The target is a cupin domain-containing protein from Paenibacillus, possibly a single domain of the full protein. The site is a largely hydrophobic face of β-strands, bordered by loops and a short helix near the N-terminus.

Target sequence: MNFKLMDLRNHLNELKEVEKNAYYEFLKVSSMSVGLYKLNKGELDKQKPHTEDEVYFIIEGEASFQNGDTITQISKGDVLFVEAHKDHRFFNITEDLTTLVFFSPAEHANK

Starting design, a 90-residue minibinder: SKKKRKEEKKFLREIVEKILKGEMTEDEAQEEIKKEAPSEAKQIAYYAIVIPAVLFGLSDETFNKLVDVLLGVVDKNDKKAAEASGQSSQ

Computed backbone of the complex, before any changes:
């Protein structure tokens, strides 16, 4: 793989300075893509359903999470699964949210 | 299977521990993962689990959940791909 842990650490530090939501993909192969997704306190999550299964690991932050008809409260250390085509969003973001996002297969692979 | 998943957790936890102790480099970990993984999809997923485990020092509970959820997704998509390729002619 062409990506190193030091590179990810550097990107995490850069994301702390971003004032708006941001997505940074750092790994993409046919079977999986992985990125960092940041939503700041008070921001709107306008993402649309994806055609791939999706997993979030919450690095930092506090929010509500909608997954289809289910709403949960999420914080650092939580692992969230979103089935392909399901509506989902973070909302009521009370602490700046930084996540790892895994798509399997790679994001847009099912187009 | 539950037995296979327990073996995967043991293998990945050992890799994470060796990296954290300085007994294994990232490159060495990638080679061990490549040798152990039964598919390229699993090879990538194994490394994708090791990254956050090393960077954030996951609790056993969080580590186990990440393995279960992520490898569950990968297993599901491996089955889906196999079914699609095997759907020729009846």
């Amino acid at each position: 793989m062409n990506f190193k842990l030091m590179d990810l650490r550097n990107h995490l530090n850069e994301l702390k300075e971003v004032e708006k939501n941001a997505y940074y993909e750092f790994l993409k192969v046919s079977s999986m893509s992985v990125g960092l997704y940041k939503l700041n306190k008070g921001e709107l999550d306008k993402q649309k359903p994806h055609t791939e299964d999706e997993v979030y690991f919450i690095i930092e932050g506090e929010a509500s999470f909608q997954n289809g008809d289910t709403i949960t409260q999420i914080s650092k250390g939580d692992v969230l699964f979103v089935e392909a085509h399901k509506d989902h969003r973070f909302f009521n973001i009370t602490e700046d949210l930084t996540t790892l996002v895994f798509f399997s297969p790679a994001e847009h692979a099912n187009k | 299977s539950k037995k296979k998943r327990k073996e995967e957790k043991k293998f990945l936890r050992e890799i994470v521990e060796k990296i954290l102790k300085g007994e294994m480099t990232e490159d060495e970990a990638q080679e061990e993962i490549k040798k152990e993984a039964p598919s390229e999809a699993k090879q990538i997923a194994y490394y994708a689990i090791v990254i956050p485990a090393v960077l954030f020092g996951l609790s056993d509970e969080t580590f186990n959940k990440l393995v279960d959820v992520l490898l569950g997704v990968v297993d599901k998509n491996d089955k889906k791909a196999a079914e699609a390729s095997g759907q020729s002619s009846q």

Target Val55, Phe57, Val79, Phe81, Leu100 and Phe102 lie on the strands, with Phe3 in a loop and Leu5, Leu8 and Arg9 in the helix. The binder meets them mainly with its third and fourth helices. Every structure and binding effect here is a model's computed estimate, not a measurement. Each mutant is compared with the baseline, the best design so far, and all substitutions are in the binder.

The first mutant is Pro52Leu, in helix 3, where the proline rests against target Phe57 and Leu100. Predicted affinity improves. Leucine keeps both partners, and the helix picks up contacts with target Leu27, Val29 and Ser31. Leucine probably fills this hydrophobic spot better while restoring the backbone hydrogen bond that proline denies a helix. This mutant becomes the baseline.

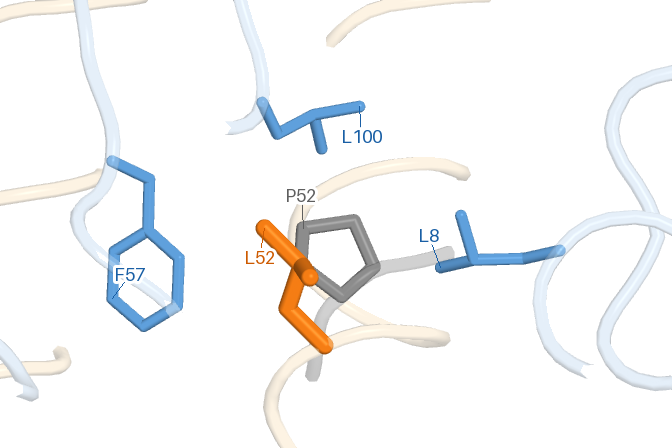
Pro52Leu, with the old side chain in gray, the new one in orange, and target Leu8, Phe57 and Leu100 in blue. Here and below, any dashes link polar atoms that lie close in one sampled model; the text follows the consensus of the predictions, so the two can differ.

Tyr47Ser/Lys65Gln changes a helix 3 tyrosine lying against target Phe3 and a helix 4 lysine against target Val79. In this model, the pair appears to leave the binder better at binding. Ser47 only grazes Phe3, while binder Gln30 now hydrogen bonds to that residue's backbone. Gln65 stays against Val79 and adds a hydrogen bond to its backbone. Removing the ring may make room for Gln30, but neither substitution can be credited alone. Both join Leu52 in the baseline.

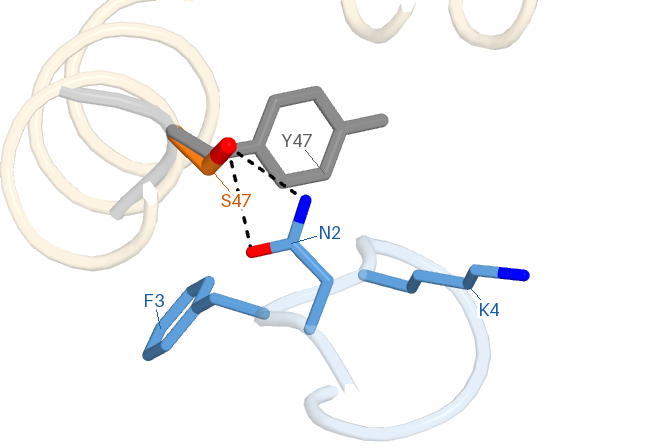
Tyr47Ser beside target Asn2, Phe3 and Lys4.

Leu52Ile alters the branching of the side chain on target Phe57 and Leu100. Predicted affinity stays about level with the baseline. Isoleucine keeps those contacts and also reaches target Phe102, suggesting that either aliphatic shape serves. Leu52 stays.

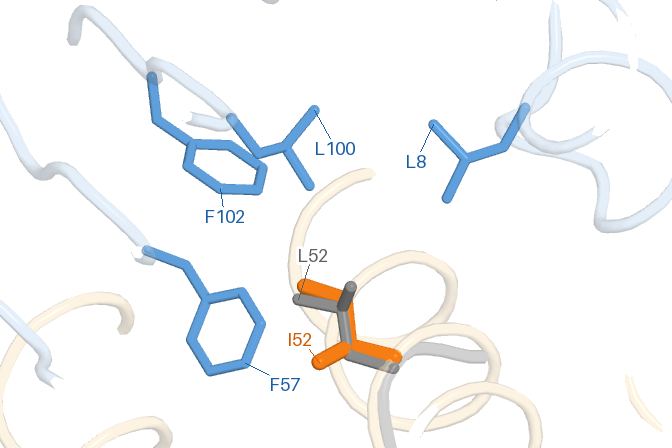
Leu52Ile among target Leu8, Phe57, Leu100 and Phe102.

In Ala48Leu/Asn77Ser, the helix 3 alanine sits against target Phe3 and Phe102, and the helix 4 asparagine against target Ser104 and Pro105. The modelled interface binds far worse. Leu48 leaves Phe3 and extends to target Val34 and Leu100, while Ser77 hydrogen bonds to Ser104 but loses Pro105. A branched side chain may crowd the space at position 48, though the serine could also be responsible. Neither is kept.

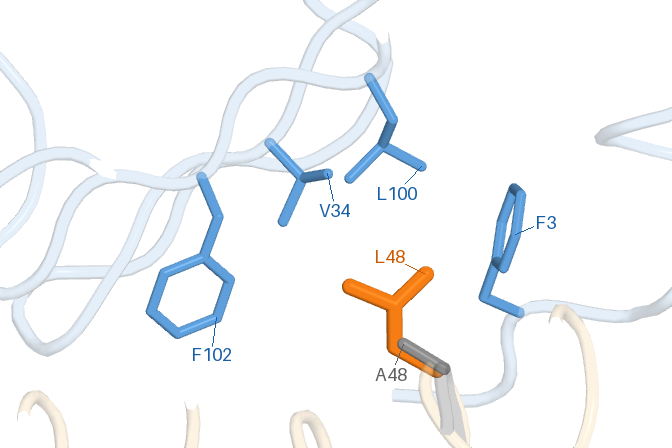
Ala48Leu with target Phe3, Val34, Leu100 and Phe102.

Gln65Met/Val69Ile changes two helix 4 residues: the glutamine bonded to the backbone of target Val79, and a valine lying on target Val55, Val79 and Phe81. The predicted consequence for complex formation is little or none. Met65 still touches Val79 without the hydrogen bond, and Ile69 has the same partners as valine. That bond seems dispensable, unless the extra hydrophobic bulk compensates for it. The baseline stands.

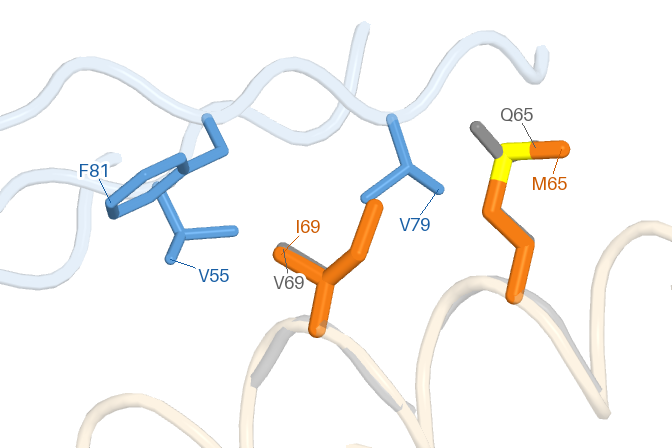
Gln65Met/Val69Ile against target Val55, Val79 and Phe81.

Phe56Leu replaces a helix 3 ring that contacts target Phe57 and Ile59. The mutant is predicted to behave much like the baseline. Leucine holds Phe57 and gives up Ile59, while neighboring binder Leu55 settles onto target Leu5 and Leu8. An aromatic ring appears unnecessary here, but with no gain, Phe56 remains.

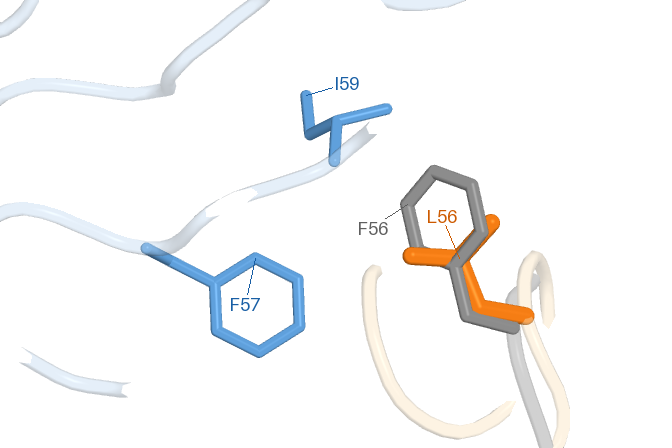
Phe56Leu next to target Phe57 and Ile59.

Gln43Phe/Leu52Phe puts two rings on helix 3, where the glutamine only skims target Asn2 and the leucine lies on target Phe57 and Leu100. Computed affinity declines sharply. Phe43 scarcely meets the target, whereas Phe52 keeps the old partners and adds target Phe3 and Leu8. The ring at 52 may be too bulky for a spot that suits leucine and isoleucine, and Phe43 leaves a hydrophobic group with little to cover it. Their shares cannot be separated, and both are dropped.

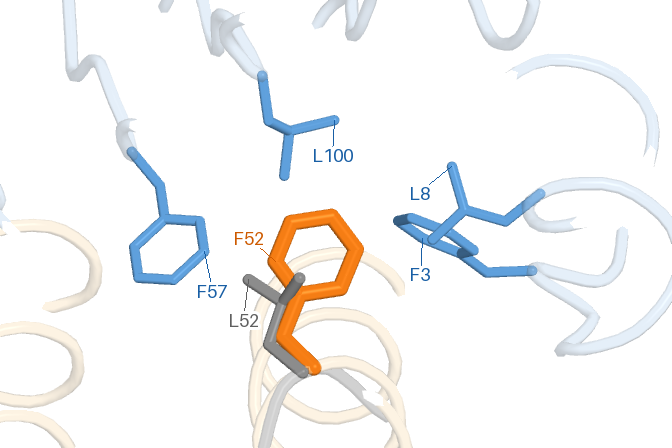
Leu52Phe among target Phe3, Leu8, Phe57 and Leu100.

Ala41Asn/Ala48Leu enlarges two helix 3 alanines, the first against target Ser31 and the second against target Phe3 and Phe102. In the model, this leaves the binder much worse at binding. Asn41 hydrogen bonds to Ser31 and touches target Met32. Leu48 reaches target Val34 and Leu100 but loses Phe102, and binder Gln30 loses its bond to Phe3. Two large losses now share Leu48, which casts suspicion on it without isolating it. The baseline keeps both alanines.

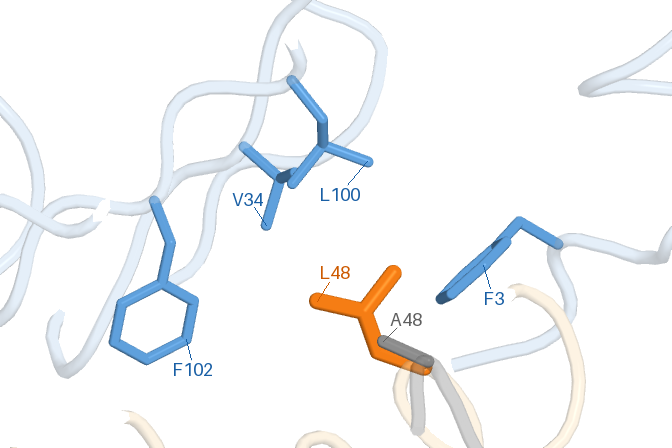
Ala48Leu beside target Phe3, Val34, Leu100 and Phe102.

Leu58Phe lies in the loop between helices 3 and 4, where leucine touches target Phe57. The baseline's predicted affinity is essentially retained. Phenylalanine meets the same residue and no other, so the larger ring seems to find nothing more to cover. It is not adopted.

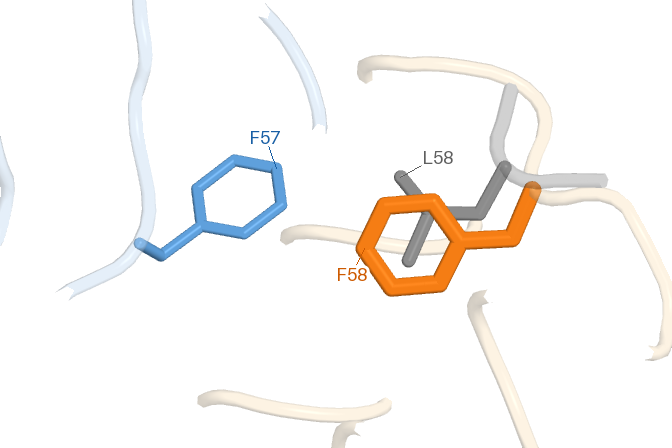
Leu58Phe next to target Phe57.

Ala48Met lengthens the side chain facing target Phe3 and Phe102. The modelled interface binds about as well as before. Methionine keeps both and extends to target Met1, Phe26 and Leu100, while the backbone bonds made by binder Gln30 and Gln65 disappear. Size alone is therefore no obstacle at 48: a flexible, unbranched chain may thread into space that leucine fits poorly. The wider reach brings no net benefit, and Ala48 stays.

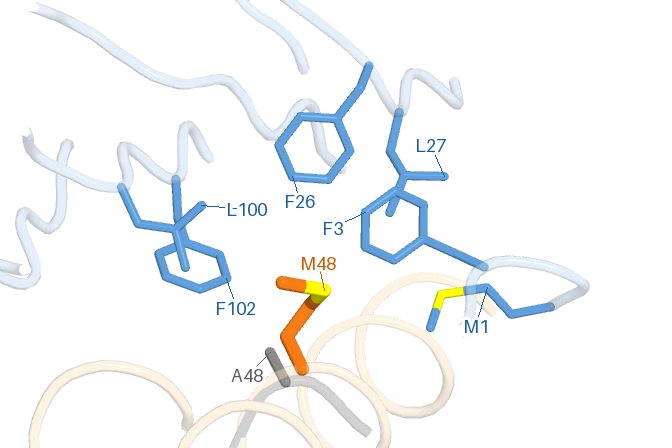
Ala48Met among target Met1, Phe3, Phe26, Leu27, Leu100 and Phe102.

Glu40Pro replaces a helix 3 glutamate that leans on target Val29. The effect on complex formation is computed to be negligible. Proline hardly reaches Val29, so that contact probably contributes little. The position is early in the helix, where proline is generally easier to accommodate. The baseline is unchanged.

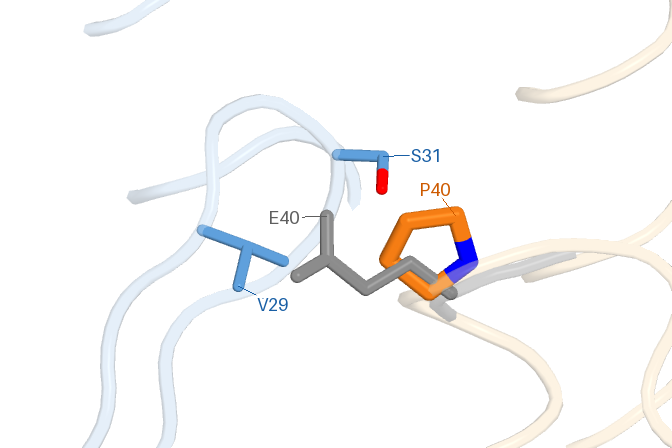
Glu40Pro near target Val29 and Ser31.

Ala41Met/Ile51Leu changes the alanine on target Ser31 and a helix 3 isoleucine on target Phe3 and Leu5. The mutant is predicted to be a severely compromised binder. Met41 adds target Met32, while Leu51 abandons both former partners for target Leu8 and Arg9. Losing the hydrophobic fit on Phe3 and Leu5 is a plausible cause. So is crowding at 41, since both mutants that enlarge this alanine fare badly. Neither substitution is carried forward.

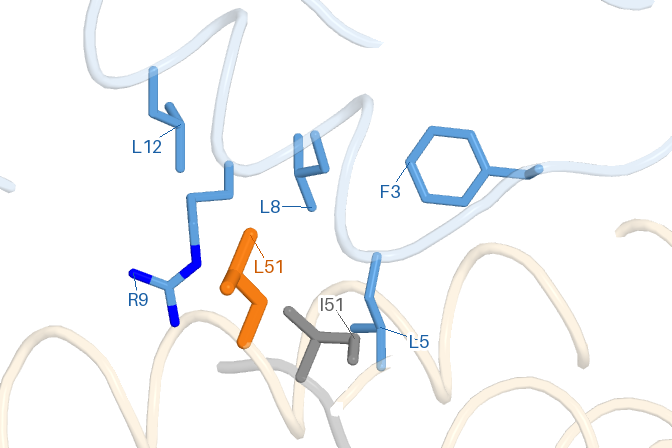
Ile51Leu with target Phe3, Leu5, Leu8, Arg9 and Leu12.

In Glu40Leu/Phe56Tyr, the original side chains touch target Val29 and target Phe57 and Ile59, respectively. Predicted affinity declines. Leu40 adds target Met1, and Tyr56 keeps Ile59 but loses Phe57. Binder Ala48 and Ile51 also come away from target Phe3. The tolerated Leu56 kept Phe57, so the hydroxyl may be steering the ring off a useful hydrophobic partner, although Leu40 could contribute. The pair is set aside.

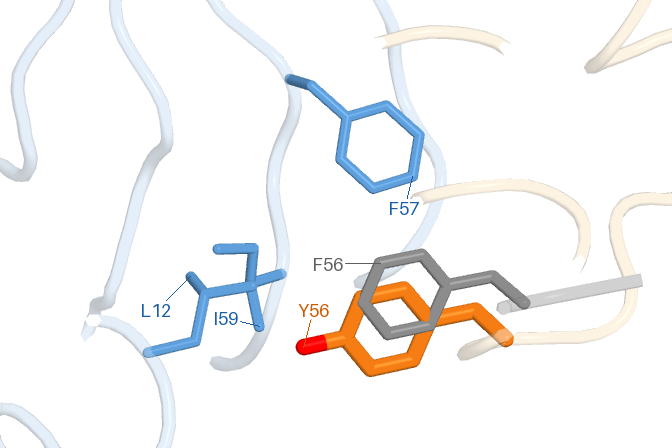
Phe56Tyr near target Leu12, Phe57 and Ile59.

Ile44Phe/Thr62Tyr replaces a helix 3 isoleucine nestled against target Leu27, Val29 and Met32, and a helix 4 threonine only loosely near target Phe57, Gly77 and Val79. The model suggests that the binder is left far worse at binding. Phe44 trades Met32 for target Met1 and Asn2, and Tyr62 lies on Gly77. Binder Ala41 loses target Ser31, and binder Gln65 loses its backbone bond. Either ring could be pushing its helix out of place, and neither is kept.

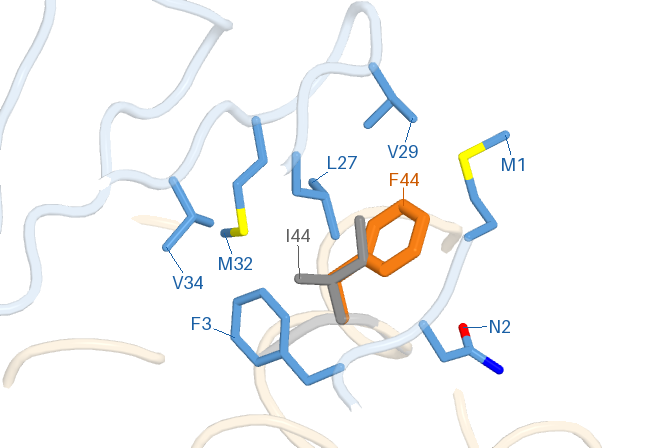
Ile44Phe among target Met1, Asn2, Leu27, Val29 and Met32.

Leu55Ala/Leu70Trp shrinks a helix 3 leucine that merely brushes target Leu8 and Arg9, and enlarges a helix 4 leucine seated on target Val55 and Phe102. Predicted affinity falls far below the baseline. Ala55 makes little contact, and Trp70 moves off Val55 toward target Leu100. Binder Ala48 loses Phe102, and binder Val73 loses Val55. The bulky indole probably disrupts packing at the center of the interface, though trimming position 55 may also weaken the binder's fold. Both leucines stay.

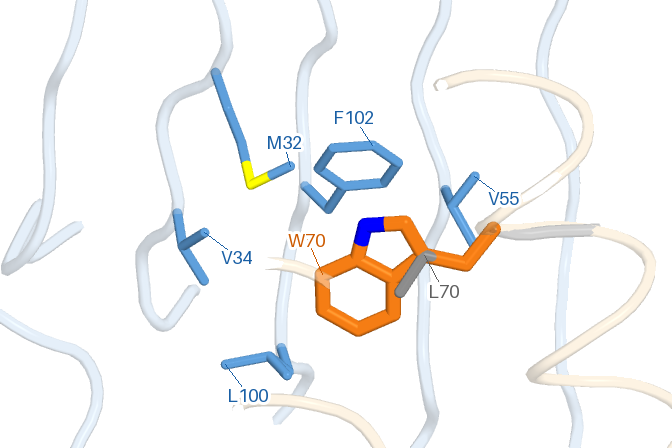
Leu70Trp with target Met32, Val34, Val55, Leu100 and Phe102.

Val73Ala trims a helix 4 valine that touches target Asp53, Val55 and Phe81. The modelled interface binds much as the baseline does. Alanine keeps only Phe81 of these, but its backbone hydrogen bonds to target Ser104, and binder Lys76 gains a salt bridge to target Glu83. These polar contacts may offset the lost packing. Val73 is retained.

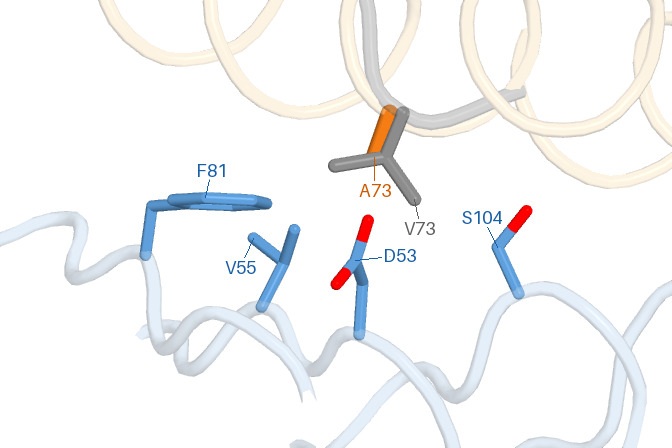
Val73Ala beside target Asp53, Val55, Phe81 and Ser104.

The best design overall is Tyr47Ser/Pro52Leu/Lys65Gln. It is predicted to bind far better than the starting design, and its interface is modelled with confidence.

Final sequence: SKKKRKEEKKFLREIVEKILKGEMTEDEAQEEIKKEAPSEAKQIAYSAIVILAVLFGLSDETFNQLVDVLLGVVDKNDKKAAEASGQSSQ

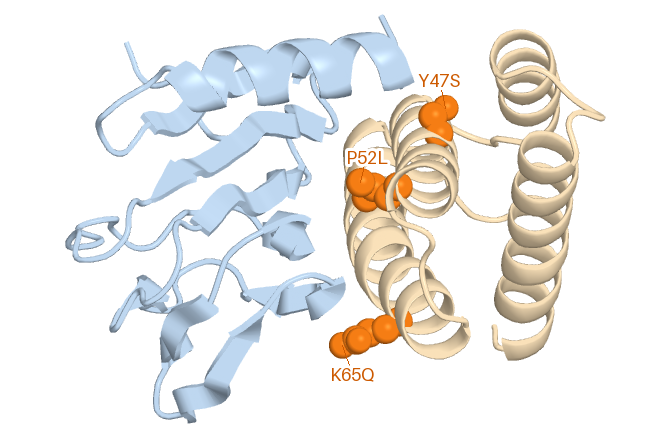
The whole final complex, with the target in pale blue, the binder in pale orange and the side chains that differ from the start as orange spheres.

The predictions favor a binder that covers this target's hydrophobic face with modestly sized aliphatic side chains. Position 52 wants leucine or isoleucine, rather than proline, against target Phe57 and Leu100. Around it, binder Ile44 covers target Leu27, Val29 and Met32, binder Ile51 covers target Phe3 and Leu5, and binder Leu70 covers target Val55 and Phe102. Position 48 takes alanine or flexible methionine. Positions 56 and 58 accept leucine or phenylalanine on target Phe57, and position 69 appears to accept valine or isoleucine.

At the rim, the predictions favor Ser47 together with Gln65. Binder Glu26, Gln30 and Gln65 hydrogen bond to the target's backbone, and binder Lys76 pairs with target Asp53, although the two glutamine bonds can be lost at little predicted cost. Positions 40 and 73 tolerate proline and alanine, respectively.

The substitutions to avoid are large rings at 43, 44, 52, 62 and 70, leucine at 48 or 51, larger residues at 41 and tyrosine at 56. Each was tested only alongside another change, so these are cautions rather than individual verdicts. Touching more of the target does not by itself improve predicted binding, and a close fit on its central hydrophobic residues appears to matter more.